Interviewer: A tryptophan stands out on the strands of our target, a secreted protein from Streptomyces. Against it lies a minibinder of two helices joined by a loop.

The target's sequence: MNNKLKSSFAASVMTLGLLGATATDAQAAAKIKEMRIGGGCYAEVQISNDNTAGRIRASFAAWCKRGSSLSITPSLAMWRDGRQLFLKAPFGAETIDYNHAISWREFKANKRGKQCYQAFFMVFIHGPGDYVTKSMKTSCINV

The starting binder's sequence: MISEETKKKIVDAFHTIIFKILSRHGPDEAEKLVKEFNRLVKEFMKSDNPDEVKKKIIEFLKKNQ

The predicted pose of the binder on its target:
Amino acid sequence: MNNKLKSSFAASVMTLGLLGATATDAQAAAKIKEMRIGGGCYAEVQISNDNTAGRIRASFAAWCKRGSSLSITPSLAMWRDGRQLFLKAPFGAETIDYNHAISWREFKANKRGKQCYQAFFMVFIHGPGDYVTKSMKTSCINV
Amino acid sequence: MISEETKKKIVDAFHTIIFKILSRHGPDEAEKLVKEFNRLVKEFMKSDNPDEVKKKIIEFLKKNQ
Repeated sequence: MNNKLKSSFAASVMTLGLLGATATDAQAAAKIKEMRIGGGCYAEVQISNDNTAGRIRASFAAWCKRGSSLSITPSLAMWRDGRQLFLKAPFGAETIDYNHAISWREFKANKRGKQCYQAFFMVFIHGPGDYVTKSMKTSCINV
Repeated sequence: MISEETKKKIVDAFHTIIFKILSRHGPDEAEKLVKEFNRLVKEFMKSDNPDEVKKKIIEFLKKNQ
């Protein structure tokens, strides 16, 4: 299954706020974190419950405002009760800009009982601007 | 005296190593490791004595592998 999405956000740049609002409103089964990653560029990480398929989804998106550009190498992890289920870097270095957002997602089966799932996003930033690493993690969803 | 481009190549190599190290840690430890790694990388990129800071990064990575 191809989990990479490029340019799919061109028509939906305005809907990035919808992703955050939807996750917050849905059922407290989703947690989102957002950060500025450099210049006019941003990233979001999400952990959510896919109840219809008995799966937990971790995802990220990275995008820029008009006139901004950034070269990044992103990665995503999912943890269940402090145990890493995966850590993946689905792209190499990518240049993102207003017309070229990137996103990726990974699913894992929901384990029986109640567990704390959270997502971790790490990004190596190659410029322009600071040459740094940034990270963020969601709080748990308990499902 | 090493160039900014050479410093970036060295940091790219360190990035590969920290990525592998993070796979062995839980979320709170991983977050702390990335913060410390970033602090050392910032020091390295600004330093007039990059070899000394490179040594610090190597020691940090060894300690946490």

How do they meet?

Designer: All the structures and binding effects here, however believable, are computed rather than measured. The binder's first helix lies along the target's Tyr131, Phe124 and Leu87. Its second begins at that tryptophan, Trp79, and passes Lys137 and Thr133. Residues numbered up to 65, including all those mutated, are the binder's, and higher ones are the target's.

Interviewer: Take H15A/F19Y/V34H. His15 rests on Phe124, Phe19 on Ser75 and Leu87 through Ala89, and Val34 on Met122 and Ser135. Will this variant engage the target more strongly?

Designer: No, less strongly, by prediction. It has no reliable pose. Putting polar groups at two hydrophobic contacts may hurt, but no single mutation can be blamed.

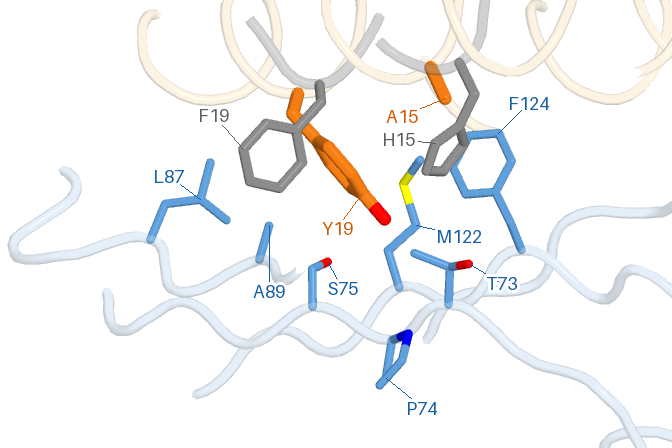
F19Y and H15A near the target's Ser75, Leu87 and Phe124, with old side chains gray, new ones orange and target residues blue. Only one of the repeated predictions is pictured each time, with dashes for its possible hydrogen bonds; the text counts only contacts that most of the models share.

Interviewer: Glu31 forms a salt bridge with Lys137, while Val41 grazes Tyr131. How would binding shift with E31Y/V41I?

Designer: It is predicted to weaken, and the binder's placement becomes uncertain. Trading the salt bridge for a bulky ring may contribute.

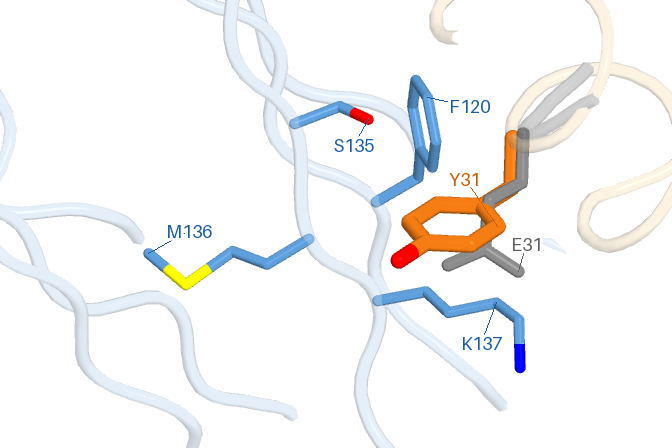
E31Y beside the target's Phe120, Ser135 and Lys137.

Interviewer: The loop's Ser23 brushes Gln84 and Leu87, and Pro27 sits against Trp79, Gly82 and Gln118. Is the binder improved by S23T/P27V?

Designer: It appears not; predicted binding worsens. No clear pose emerges to explain why, though two beta-branched side chains might strain the turn.

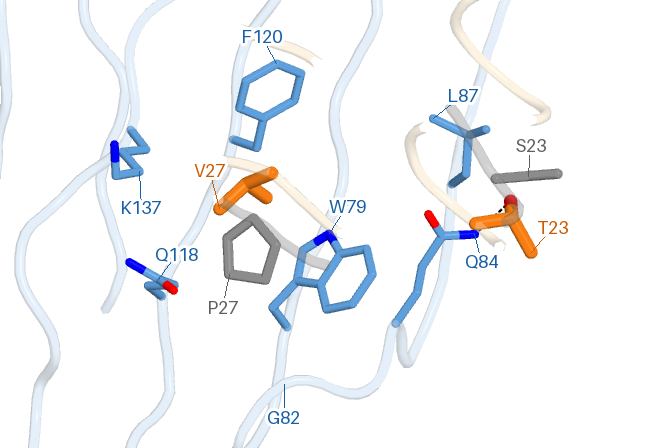
P27V and S23T near the target's Trp79, Gln84 and Leu87.

Interviewer: Will E31N, which removes the charge facing Lys137, let the binder hold more strongly?

Designer: No, about as strongly in the predictions, so it is not kept. The pose shifts and Asn31 hydrogen-bonds to Ser135. Ile18 and Phe19 gain packing on Met122, and Phe19 trades Lys88 for Phe124, while Lys8 and Asp12 lose their hydrogen bonds to Tyr131. Gains and losses seem to cancel.

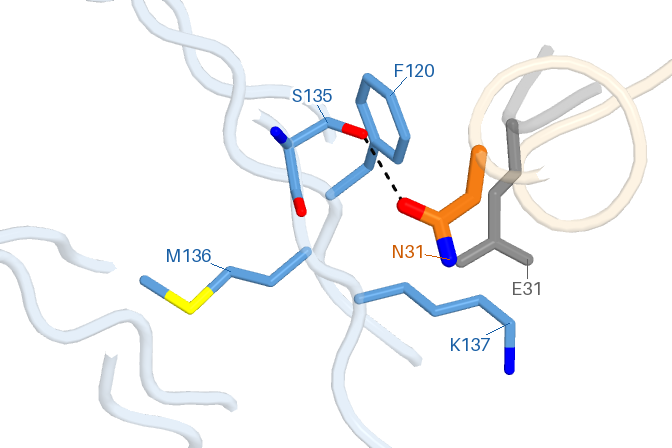
E31N beside the target's Ser135 and Lys137.

Interviewer: How would binding shift if E31K reversed that same charge?

Designer: It is expected to weaken. There is no dependable pose, plausibly because the new lysine and the target's Lys137 repel each other.

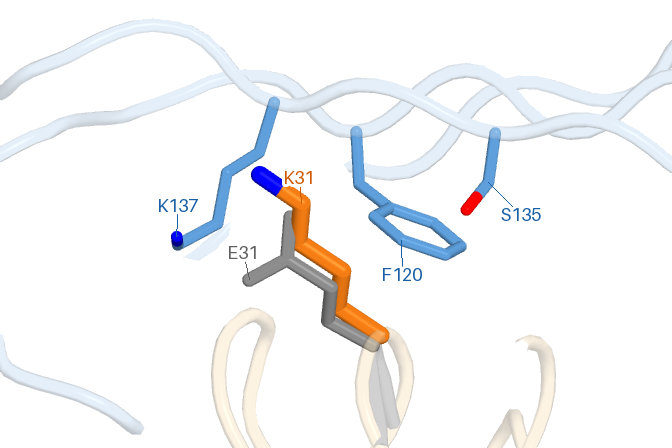
E31K laid onto the baseline's pose, near the target's Phe120, Ser135 and Lys137.

Interviewer: E31S/F37R replaces the salt-bridging glutamate and a phenylalanine that skims Thr133. Is that an improvement?

Designer: Apparently not; computed binding worsens, with no settled placement. Serine may give up the salt bridge without compensation, and arginine may disturb packing between the helices.

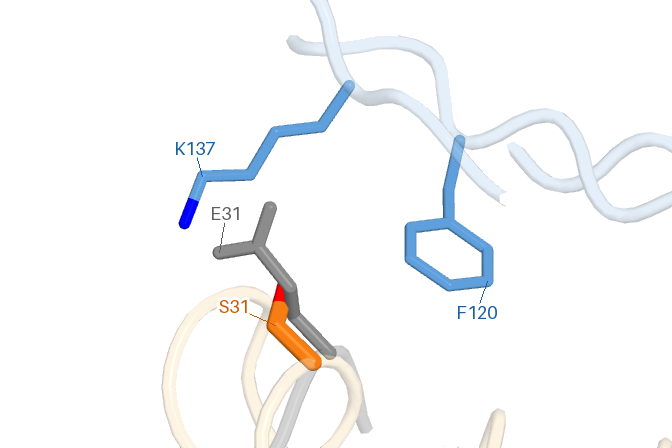
E31S near the target's Phe120 and Lys137.

Interviewer: Arg24, in the loop, makes no lasting target contact. Will R24G let the binder engage more strongly?

Designer: Yes, far more strongly by prediction, and this becomes the baseline. Gly24 makes no consistent contact either, but Leu22 gains a backbone hydrogen bond to Gln84, Phe19 reaches Met122 and Asp12 meets Phe124. Lys8 loses its backbone bond to Tyr131. Glycine allows unusual backbone angles, which probably lets the loop settle against the target.

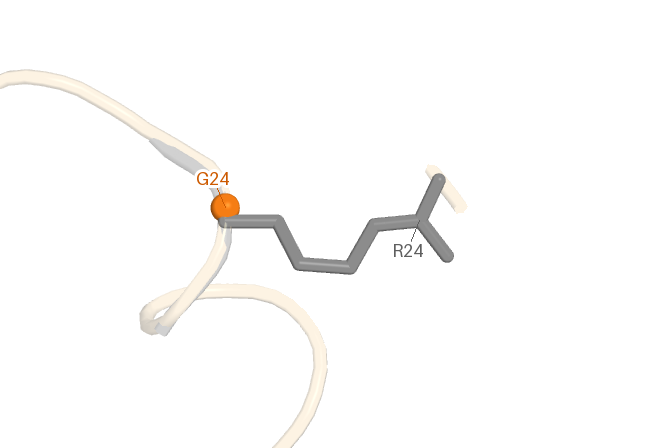
R24G, with no target residue close enough to be drawn.

Interviewer: Asp12 touches Phe124 and hydrogen-bonds to Tyr131, Gly26 grazes Trp79 and Gly82, and Pro27 rests on Trp79 and Gln118. What would D12Y/G26I/P27Y do?

Designer: Modelled binding weakens greatly, and no convincing pose remains. The added bulk may crowd the turn beside Trp79, though losing Asp12 could also matter.

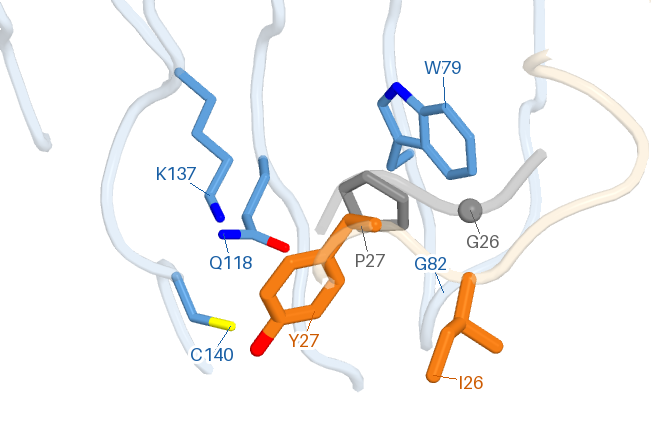
P27Y and G26I near the target's Trp79, Gly82 and Gln118.

Interviewer: Is the binder improved by G26S alone, at that light contact with Trp79 and Gly82?

Designer: It appears not; predicted binding is far worse. Ser26 skims the same residues, but Leu22 loses its bond to Gln84 and Ala30 leaves Trp79. In this baseline, even a small side chain seems to displace the turn.

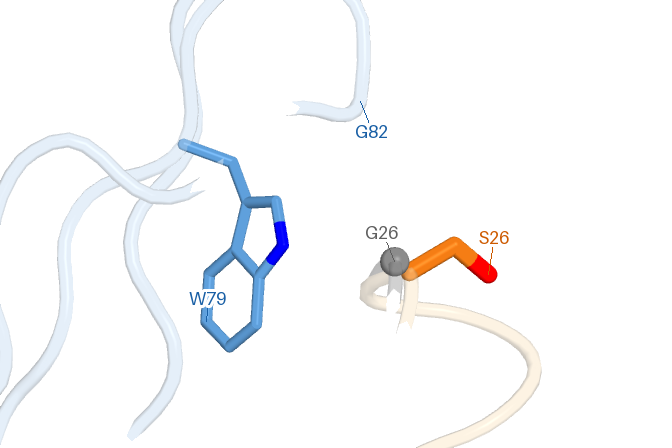
G26S beside the target's Trp79 and Gly82.

Interviewer: Lys8 lies against Tyr131, and Val34 against Thr133 and Ser135. Will K8R/V34P give a stronger hold?

Designer: No, a far weaker one is predicted. Arg8 keeps Tyr131 and Pro34 meets Met122 and Ser135, but Asp12 comes off Phe124 and Phe37 off Thr133. Proline in mid-helix breaks backbone hydrogen bonding, making it the likelier cause.

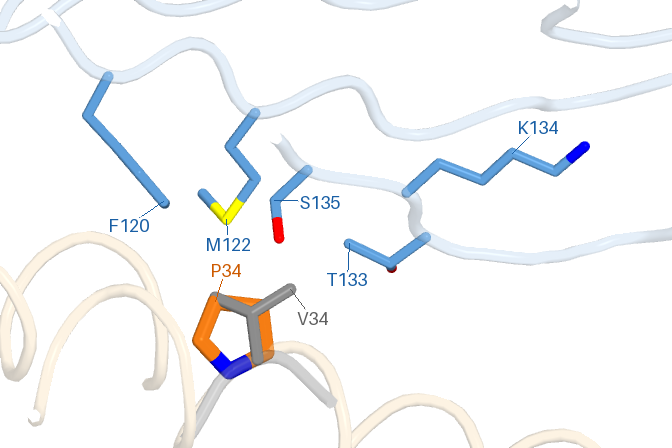
V34P near the target's Met122, Thr133 and Ser135.

Interviewer: K8F/A30N changes that lysine on Tyr131 and an alanine tucked against Trp79 and Phe120. How would binding shift?

Designer: It is predicted to weaken sharply, leaving no trustworthy pose. A polar amide may sit poorly against those aromatic rings, although Phe8 could share the blame.

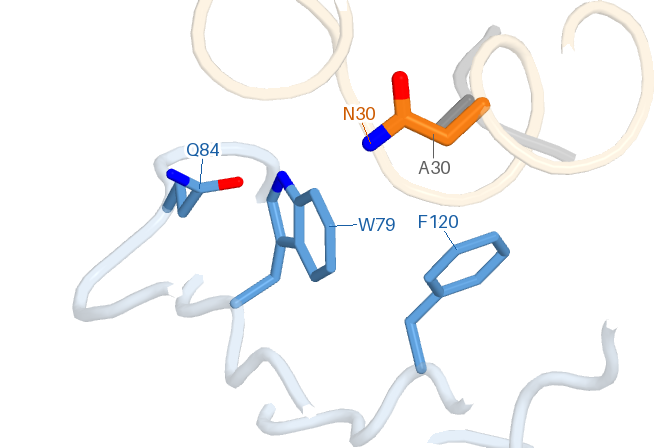
A30N near the target's Trp79, Gln84 and Phe120.

Interviewer: His25 makes a backbone hydrogen bond to Trp79. Asn38 touches Val132 and Thr133, bonding to the latter's backbone. Is the binder improved by H25K/N38D?

Designer: It appears so in the predictions, and both mutations join the baseline. Lys25 keeps the Trp79 bond, and both it and Gly24 gain backbone bonds to Gln84. Asp38 still holds Thr133, while Phe19 loses Met122. A better-anchored loop may explain the gain, but neither mutation is isolated.

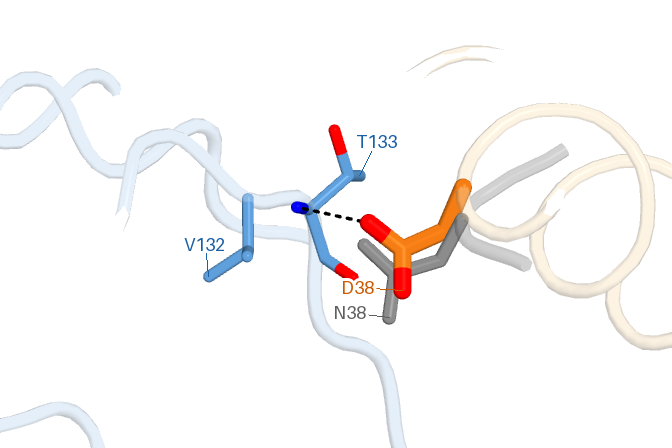
N38D beside the target's Val132 and Thr133.

Interviewer: Glu31 still pairs with Lys137, and Val34 now rests on Met122 and Ser135. Will E31K/V34I let the binder engage more strongly?

Designer: No, far less strongly, as modelled. Lys31 only brushes Phe120, Ser135 and Lys137, while Ile34 lies against Met122 and Thr133. Since E31K alone also hurts the starting design, charge repulsion is the likelier explanation.

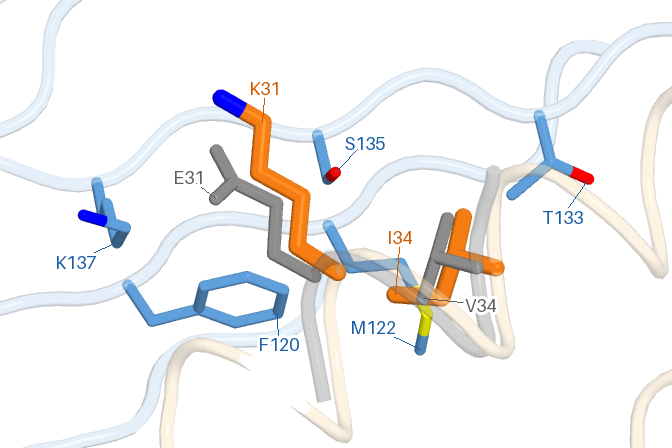
V34I and E31K near the target's Met122, Thr133 and Lys137.

Interviewer: His15 leans on Phe124, Ala30 touches Trp79, and Phe37 skims Thr133. How would binding shift with H15N/A30V/F37Y?

Designer: It is predicted to strengthen, and all three enter the baseline. Asn15 stays on Phe124, Val30 reaches both Trp79 and Phe120, and Tyr37 grazes Phe124 and Thr133. Met45 gains Tyr131, while Val34 leaves Ser135. Valine may fill the aromatic patch better than alanine, though the credit cannot be divided.

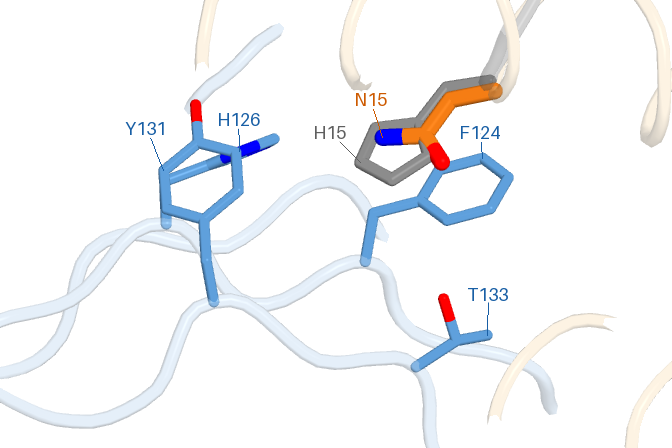
H15N near the target's Phe124, His126 and Tyr131.

Interviewer: Ile18, on the first helix, sits against Phe124, and Gly26 still grazes Trp79 and Gly82. Is the binder improved by I18L/G26S?

Designer: It appears not; predicted binding hardly changes, and the baseline stays. Both new residues keep the old contacts. Serine's earlier penalty thus seems to depend on context. Perhaps the better-anchored loop now tolerates it, or Leu18 compensates.

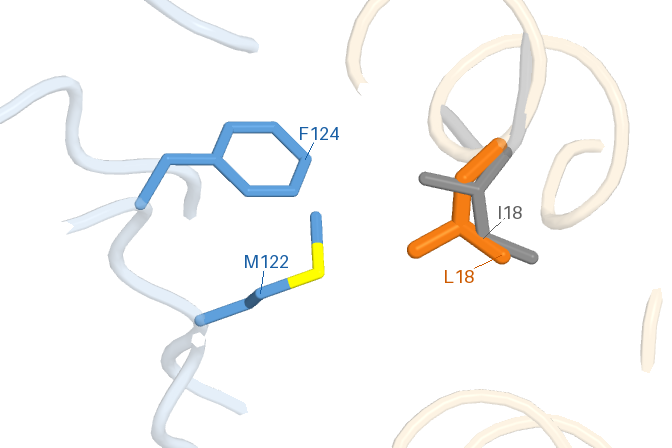
I18L beside the target's Met122 and Phe124.

Interviewer: I18L/S23Q pairs that change at the Phe124 contact with one at the loop serine brushing Gln84 and Leu87. Will this variant hold more strongly?

Designer: No, about as strongly by prediction, so neither is kept. Leu18 stays on Phe124, and Gln23 lies against Leu87 and hydrogen-bonds to its backbone. The cost of ordering a flexible side chain may offset that bond.

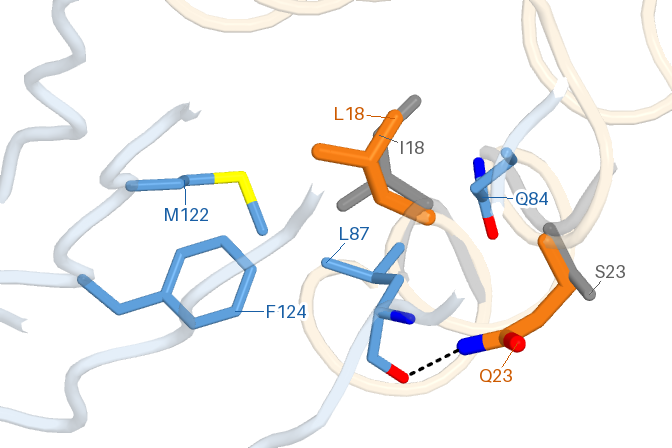
S23Q and I18L near the target's Gln84, Leu87 and Phe124.

Interviewer: Phe19 covers Ser75 and Leu87 through Ala89, Gly26 skims Trp79 and Gly82, and Asp38 bonds to Thr133's backbone. How would binding shift with F19L/G26I/D38N?

Designer: It is expected to weaken greatly. Leu19 turns to Met122 and Phe124, leaving the patch the ring covers. Ile26 and Asn38 keep their predecessors' contacts, but Lys25 loses its bond to Gln84. The vacated patch and a strained turn are both plausible causes.

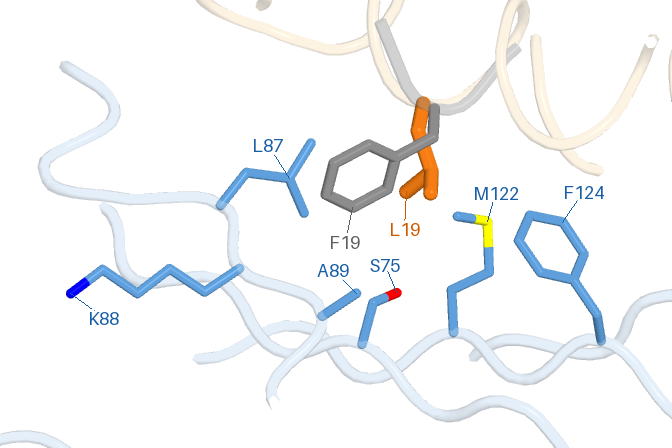
F19L near the target's Ser75, Leu87, Met122 and Phe124.

Interviewer: Pro27 starts the second helix against Trp79, Gly82 and Gln118. Is the binder improved by P27L?

Designer: Apparently not; computed binding is about level, so proline stays. Leu27 keeps Trp79 and Gln118 and trades Gly82 for Phe120 and Lys137, but Asp28 loses its salt bridge to Lys137. The extra packing may just repay that loss.

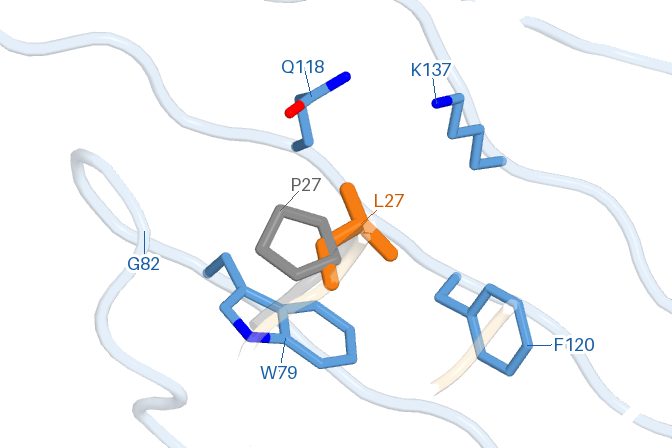
P27L near the target's Trp79, Phe120 and Lys137.

Interviewer: I18L/S23Q/P27L changes the residues facing Phe124, Leu87 and Trp79 together. Will it let the binder engage more strongly?

Designer: No, about as strongly in the predictions. Each new residue repeats its earlier contacts, Asp12 gains a hydrogen bond to His126, and Asp28 again loses its salt bridge. The trades still seem to balance.

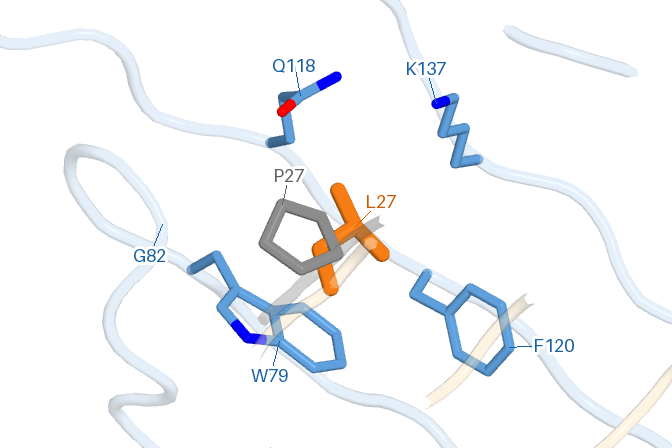
P27L in the combined variant, near the target's Trp79, Gln118 and Lys137.

Interviewer: Which design comes out best overall?

Designer: The one carrying H15N/R24G/H25K/A30V/F37Y/N38D. It is predicted to bind far better than the start, with a confidently modelled interface.

Its sequence: MISEETKKKIVDAFNTIIFKILSGKGPDEVEKLVKEYDRLVKEFMKSDNPDEVKKKIIEFLKKNQ

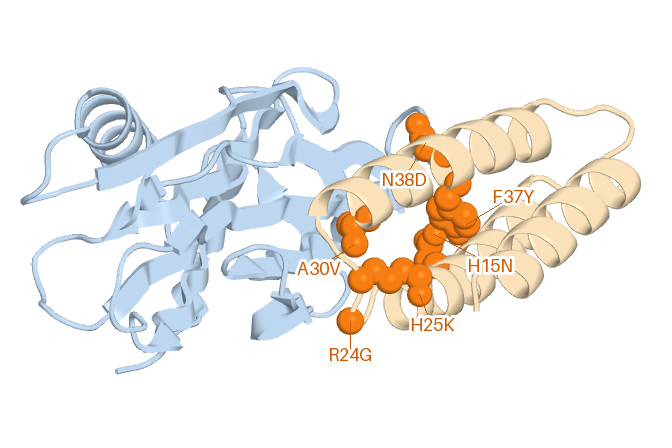
The whole final complex, with the target pale blue, the binder pale orange and side chains that differ from the start as orange spheres.

Interviewer: What does this target want from a binder?

Designer: The predictions favor a loop whose backbone can hydrogen-bond to Trp79 and Gln84. Glycine at 24 is the clearest single gain, and glycine is safest at 26, where serine is tolerated only in one context.

Around that turn, they favor hydrophobic packing: a phenyl ring at 19 over Leu87 and its neighbors, Leu22 and Val34 on Met122, proline or leucine at 27, and a small nonpolar residue at 30 against Trp79 and Phe120. Asn15 and Ile18 cover Phe124, while Lys8, Val11, Asp12 and Met45 gather around Tyr131. Acidic side chains at 28 and 31 suit Lys137, though asparagine at 31 can break even, and aspartate or asparagine at 38 bonds to Thr133's backbone.

They disfavor a positive charge at 31. Less certainly, since these come with other mutations, they also disfavor isoleucine at 26, a polar residue at 30 and proline in the middle of the second helix.